Our target is the anti-sigma F factor antagonist from Alkalibaculum, a member of a protein family that helps regulate bacterial sporulation. The site is a helical surface where glycines, serines and hydrophobic side chains lie among positively charged residues.

Here is the target sequence: MELKTKIIEDSLYVKIVGELDHHTSEDIRNQVDSLLTSNNLKNLIFDLSQMNFMDSSGVGMFMGRYKKIKSKNGIPIMINIHNSNRRLLQMSGLFNIYNEYANLNKALIAIRGEDDE

And here is our starting design, a 70-residue minibinder: SEKELAREILGAIIAIVNDSESLSKEQKKKIIAAAKKFTTAKELMKAMNVVNRAFLTDNWDFDLEEAVNQ

Predicted starting complex, target first:
């Protein structure tokens, strides 16, 4: 599993490459929390385009990051969701709380629209 | 299969409970033990909804078995 990160304006972009399981969920949690705090970032974008597999341990990581971002009145986002991963995301309720966009450009447009208010 | 689905949902419940910063280790054990008593995907989906709400609001003042069986 590899995590690719980038700071874009007030947002942390995080691409998950490979498999999301118990050990990798812990690693992602630690890296994301560190970057969000150290840079005082408000929004979080998970790019799932190269996430090949996710087990139930990933649900806690996503739910916890959602809660952290919402506590700062930020925008939690998922992009590029594979159909193979949609069932677990739907059953866990993550689709009901994360803002989903087809790609990064659409996510950034939505973030900028919220900030204009 | 339903058995595999139930296992996935239970795993997700456990992961959410363990990620809580407001629960003590003993509270986490108690909630997880209660969740493990459910055997059907339907029961575990109800438990998931209860746990999600509790996690997001930091309101854990409930009996999980009672909340699912209402």
């Amino acid at each position: 599993m590899e995590l690719k990160t980038k700071i874009i304006e007030d947002s942390l972009y995080v691409k998950i490459v490979g498999e999301l399981d118990h050990h990798t969920s812990e690693d992602i949690r630690n890296q994301v929390d560190s970057l969000l705090t150290s840079n005082n970032l408000k929004n979080l974008i998970f790019d799932l385009s190269q996430m090949n597999f996710m087990d139930s341990s990933g649900v806690g990581m996503f739910m916890g990051r959602y809660k952290k971002i919402k506590s700062k009145n930020g925008i939690p986002i998922m992009i590029n969701i594979h159909n193979s991963n949609r069932r677990l995301l739907q059953m866990s309720g993550l689709f009901n709380i994360y803002n989903e966009y087809a790609n990064l450009n659409k996510a950034l447009i939505a973030i900028r629209g919220e900030d204009d208010e | 299969s339903e058995k595999e689905l139930a296992r996935e949902i239970l795993g997700a419940i456990i992961a959410i409970v363990n990620d809580s910063e407001s629960l003590s280790k003993e509270q986490k054990k108690k909630i997880i033990a209660a969740a493990k008593k459910f055997t059907t995907a339907k029961e575990l989906m109800k438990a998931m909804n209860v746990v999600n709400r509790a996690f997001l609001t930091d309101n854990w003042d409930f009996d999980l078995e009672e909340a699912v069986n209402q």

The binder meets the target mainly through helices 1 and 3. Every substitution is in the binder, and each mutant is built on and compared with the best design so far, the incumbent. All structures and effects come from computational prediction, and none is measured.

We begin on helix 3 with p.Asn52Trp. The asparagine hydrogen-bonds to the backbone of target Ser92. Predicted binding is far weaker, and the binder can no longer be placed reliably. Tryptophan probably sacrifices that bond while crowding a close-fitting spot.

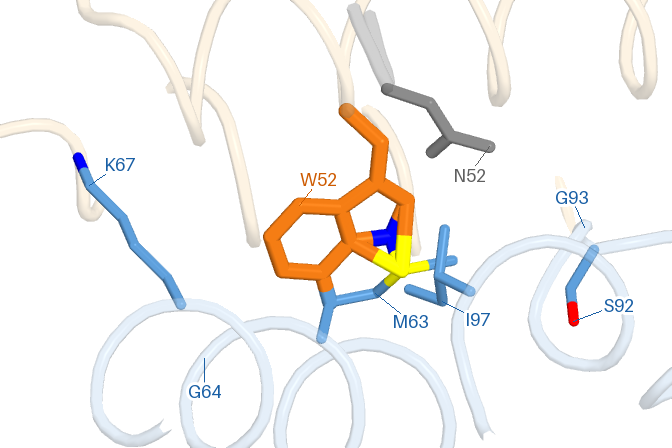
Here is p.Asn52Trp, with the old side chain in gray, the new one in orange, and target residues including Met63 and Ser92 in blue. In every panel, a dashed line is a polar contact in that particular model; the text counts only contacts that most of the models share.

One turn along, p.Leu56Lys replaces a leucine that rests against target Met63 and Tyr66. This mutant is predicted to bind much more weakly. There is no trustworthy complex to inspect, but a charged amine would plausibly be unwelcome between those hydrophobic neighbors.

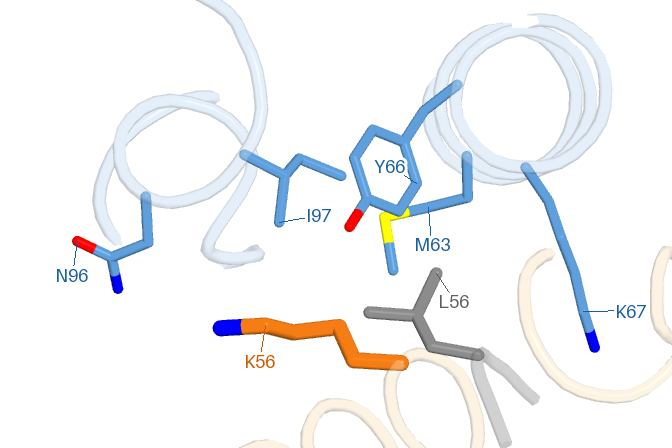
The p.Leu56Lys substitution appears with target Met63, Tyr66 and Lys67.

With p.Leu56Tyr, the same contact with Met63 and Tyr66 is handed to an aromatic ring. The substitution is predicted to impair binding severely, again leaving the binding mode uncertain. A flat ring with a polar tip may be a poor replacement for leucine's compact, branched shape.

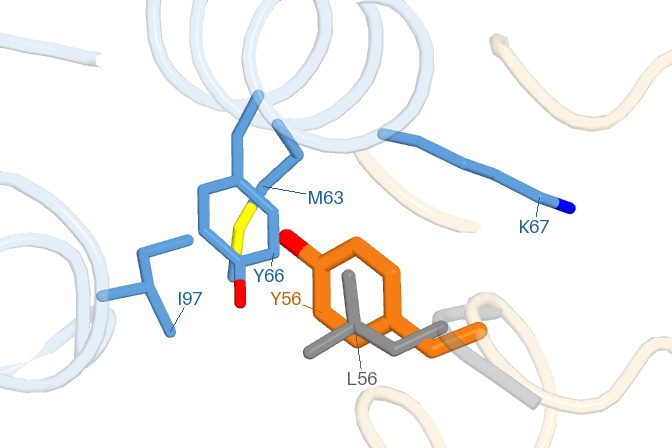
Target Met63, Tyr66 and Ile97 accompany p.Leu56Tyr.

Next door is p.Phe55Ala. The phenylalanine lies across target Met63, Gly64 and Lys67, and its backbone hydrogen-bonds to that lysine. Predicted binding becomes far weaker, and no convincing arrangement emerges. Alanine could still offer the backbone bond, so the likely loss is the ring, which can cover the surface a glycine leaves open.

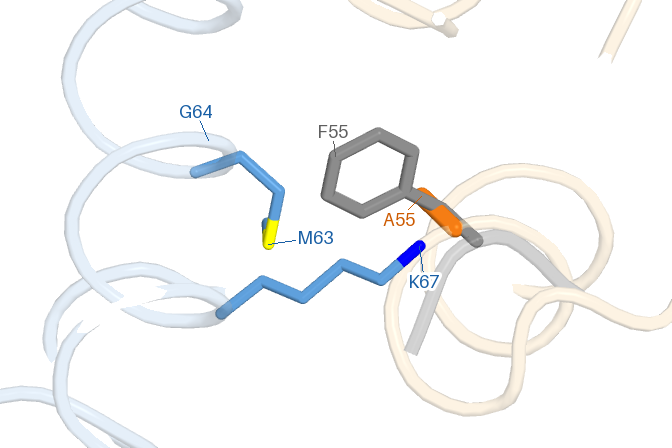
We see p.Phe55Ala beside target Met63, Gly64 and Lys67.

Over on helix 1, p.Ile16Val trims a side chain that touches target Val59 and Met63. The mutant is predicted to bind more tightly and becomes the incumbent. Valine keeps the Met63 contact, and binder Asn52 now reaches that methionine too. Perhaps the smaller residue lets the helices settle more comfortably around it.

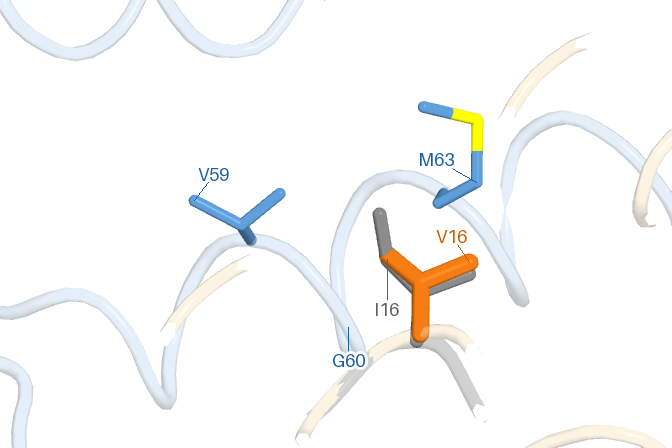
This view shows p.Ile16Val with target Val59, Gly60 and Met63.

Carrying Val16 forward, we come to p.Met48Leu, where the helix 3 methionine sits against target Ser92. Predicted binding is about the same, so the incumbent stays. Leucine preserves that contact, which suggests either hydrophobic side chain can serve, although binder Leu5 loses touch with target Met91.

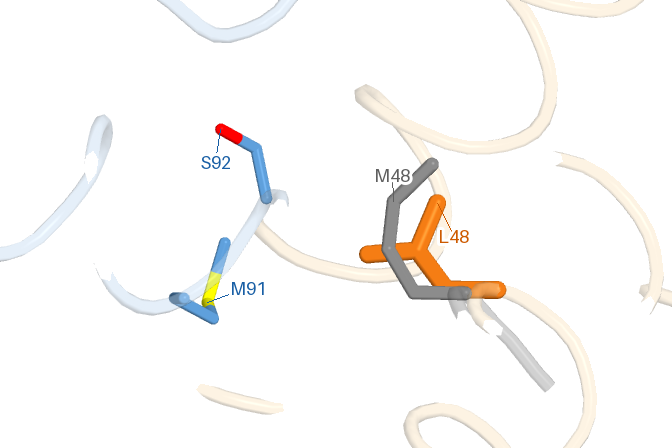
Target Met91 and Ser92 are drawn beside p.Met48Leu.

In the loop after helix 3, p.Asp58Ala replaces an aspartate that forms a salt bridge with target Lys67. This is predicted to diminish binding. Alanine only grazes the lysine and cannot complement its charge, so the ion pair appears to be useful.

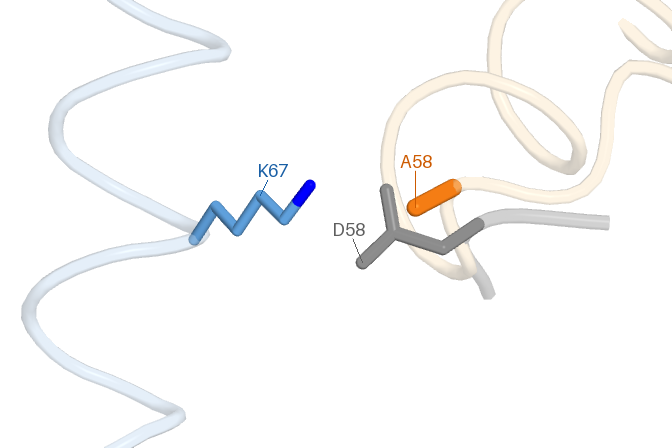
Here p.Asp58Ala is shown with target Lys67.

Back on helix 1, p.Ile9Phe enlarges a residue that leans on target Met91 in the incumbent. Predicted binding is weaker. The ring still meets Met91, but binder Met45 no longer does, so the extra bulk may simply displace a neighbor's packing.

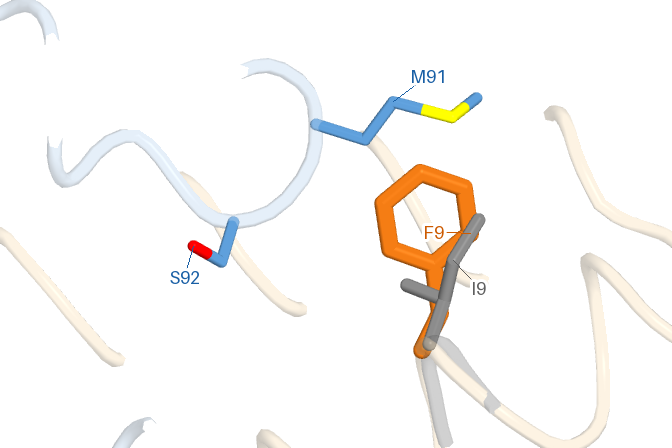
The p.Ile9Phe substitution is pictured with target Met91 and Ser92.

Now consider p.Ala15Ser, also on helix 1, where alanine only brushes target Ser56, Ser57 and Gly60. The substitution is predicted to boost binding greatly, and Ser15 joins Val16 in the incumbent. Serine nestles against Ser57 and hydrogen-bonds to the backbone of Ser57 and Gly60, though binder Asn52 gives up its contact with target Met63. The likely explanation is that a small hydroxyl can satisfy backbone groups that a methyl cannot.

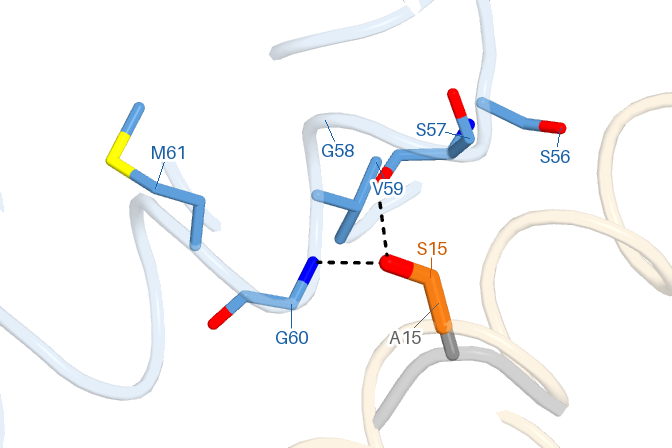
We see p.Ala15Ser with the target stretch from Ser56 to Met61.

With p.Leu56Ala, we shorten the helix 3 leucine that contacts target Met63 and Tyr66. The mutant is predicted to bind far more weakly. Alanine loses those partners and merely skims target Lys67, while binder Asn52 regains Met63. A methyl group seems too short to fill this hydrophobic patch.

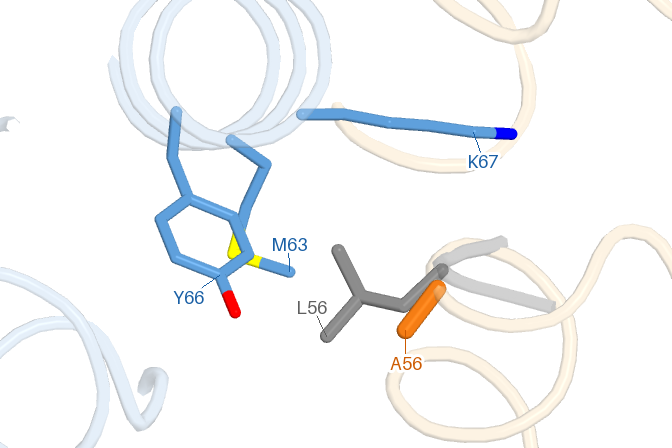
Target Met63, Tyr66 and Lys67 are shown around p.Leu56Ala.

The next mutant combines p.Phe55Glu and p.Leu56Tyr. The phenylalanine covers target Met63, Gly64 and Lys67, and the leucine meets Met63 and Tyr66. Together the substitutions are predicted to impair binding severely, and no dependable complex results. Disrupted hydrophobic packing is a reasonable guess. We cannot apportion the blame, though Tyr56 alone has already fared badly in the starting design.

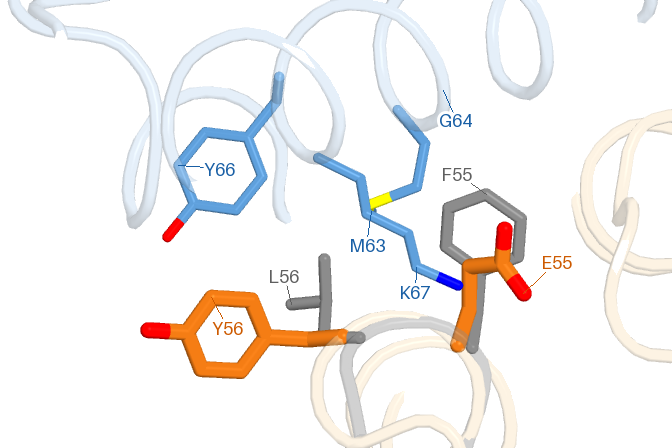
Both p.Phe55Glu and p.Leu56Tyr appear with target Met63, Gly64, Tyr66 and Lys67.

On helix 1, another mutant pairs p.Ile9Ala with p.Asp19Glu. In this incumbent Ile9 has no consistent target contact, while Asp19 touches target Gly60 and forms salt bridges with Arg29 and Arg65. Predicted binding is stronger, and both substitutions enter the incumbent.

Glu19 keeps the aspartate's interactions and adds packing against target Arg29 and Gly64, whereas Ala9 scarcely reaches target Met91. Elsewhere, binder Met48 picks up Met91, and binder Asn52 returns to target Met63. Glutamate's longer reach may help, as may the room freed at position 9, but neither substitution is tested alone.

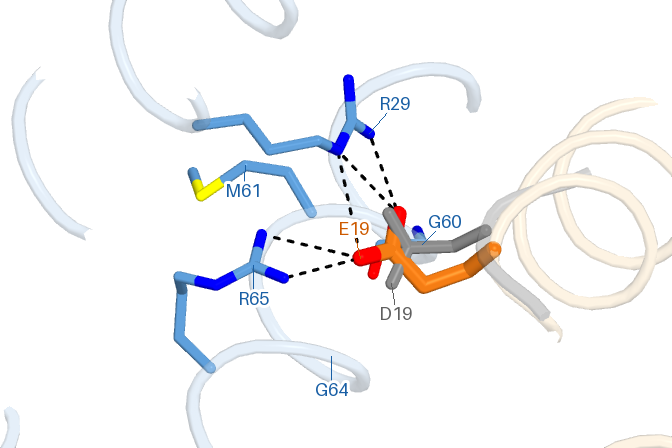
This view shows p.Asp19Glu with target Arg29, Gly60, Gly64 and Arg65.

Nearby, p.Glu21Asp shortens a loop residue with no lasting partner on the target. Predicted binding is essentially unchanged, and we keep Glu21. Aspartate finds no steady partner either, as we might expect for a position outside the interface.

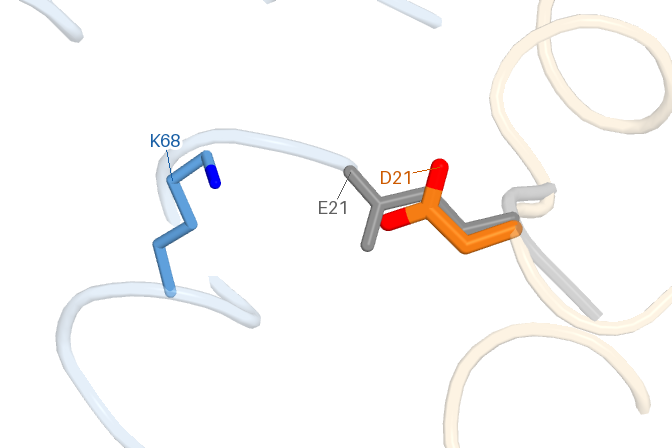
Target Lys68 is drawn with p.Glu21Asp.

What about p.Leu56Trp, in place of the leucine lying against target Met63 and Tyr66? This mutant is predicted to bind more weakly. Tryptophan retains the same partners, so the contacts alone do not explain the decline. Its broad ring may just fit less well than leucine.

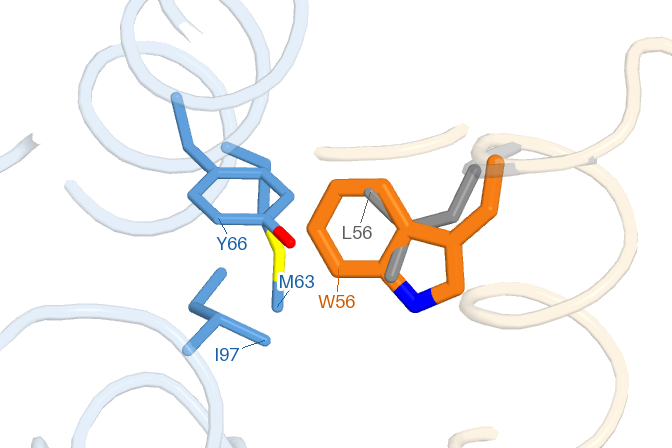
Here is p.Leu56Trp beside target Met63, Tyr66 and Ile97.

Near the start of helix 1, p.Leu5Lys puts a charge where leucine rests on target Met91. Predicted binding holds about level, and the incumbent remains. Lysine makes only glancing contact with Met91, but binder Glu8 now presses against it, possibly compensating.

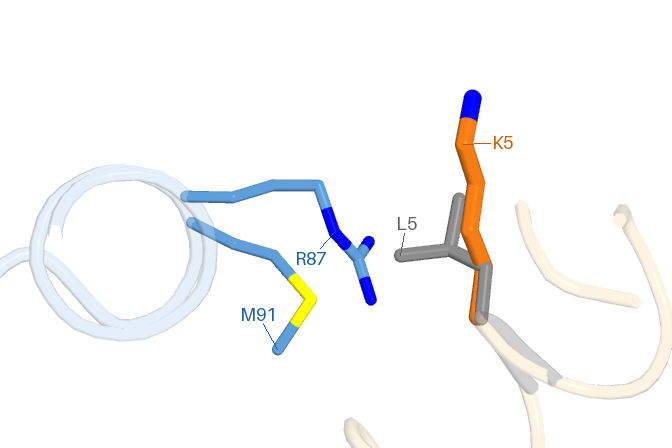
The p.Leu5Lys substitution appears with target Arg87 and Met91.

On helix 3, p.Met45Leu changes another residue that contacts target Met91. There is no appreciable change in predicted binding, so Met45 stays. Leucine makes the same contact and seems to be an adequate hydrophobic stand-in.

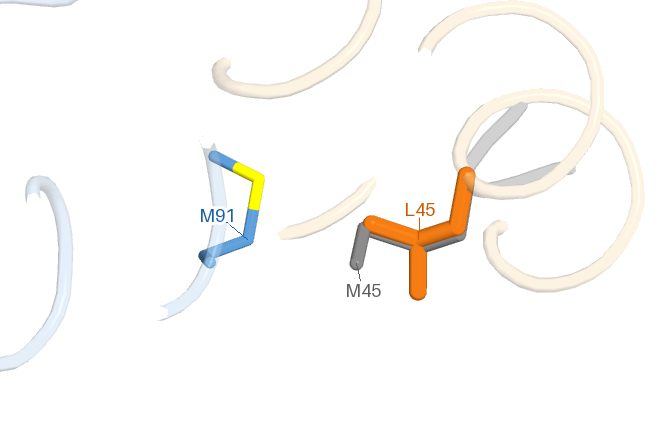
We see p.Met45Leu next to target Met91.

Now take p.Met45Phe together with p.Phe55Asp. The methionine touches target Met91, and the original phenylalanine spans target Met63, Gly64 and Lys67. The pair is predicted to diminish binding sharply, leaving the binder's placement unresolved. Losing the ring at 55 would fit the earlier alanine result, but added bulk at 45 could also contribute.

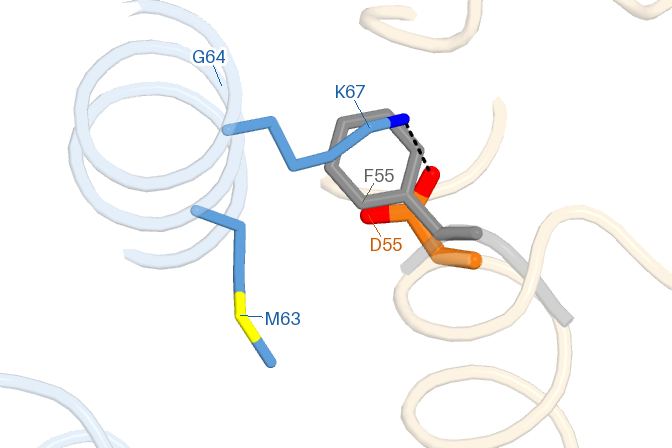
Target Met63, Gly64 and Lys67 are pictured with p.Phe55Asp.

The best design overall therefore carries p.Ile9Ala, p.Ala15Ser, p.Ile16Val and p.Asp19Glu. Its interface is modelled with confidence, and it is predicted to bind far more tightly than the starting design.

Its sequence is: SEKELAREALGAIISVVNESESLSKEQKKKIIAAAKKFTTAKELMKAMNVVNRAFLTDNWDFDLEEAVNQ

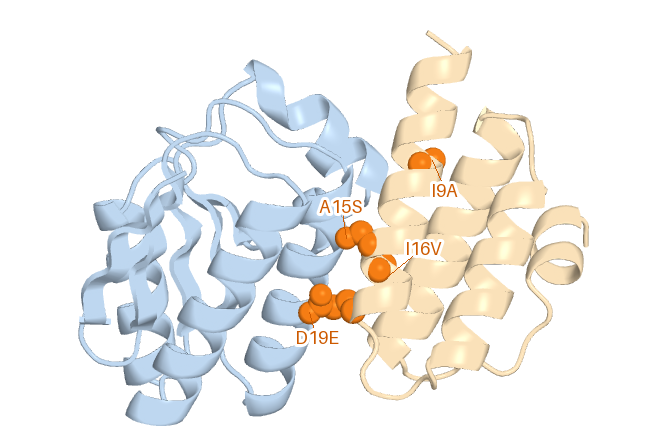
The whole final complex shows the target in pale blue and the binder in pale orange, with side chains that differ from the start as orange spheres.

So what does this target want? On binder helix 1, the predictions favor a small hydrogen-bonding serine at 15 for the backbone of target Ser57 and Gly60, and a compact valine at 16 against target Val59 and Met63. They favor acidic residues facing the target's positive charges: aspartate at 58 for Lys67, and glutamate at 19 for Arg29 and Arg65, although that glutamate's advantage is seen only alongside alanine at 9.

On binder helix 3, they favor keeping asparagine at 52 for the backbone of target Ser92, phenylalanine at 55 over target Met63, Gly64 and Lys67, and leucine at 56 against target Met63 and Tyr66. Binder positions 5, 21, 45 and 48 tolerate the single substitutions tried. The things to avoid, by these predictions, are bulky rings at 9 or 52, removing the ring at 55 or the charge at 58, and trading the leucine at 56 for something tiny, charged or aromatic.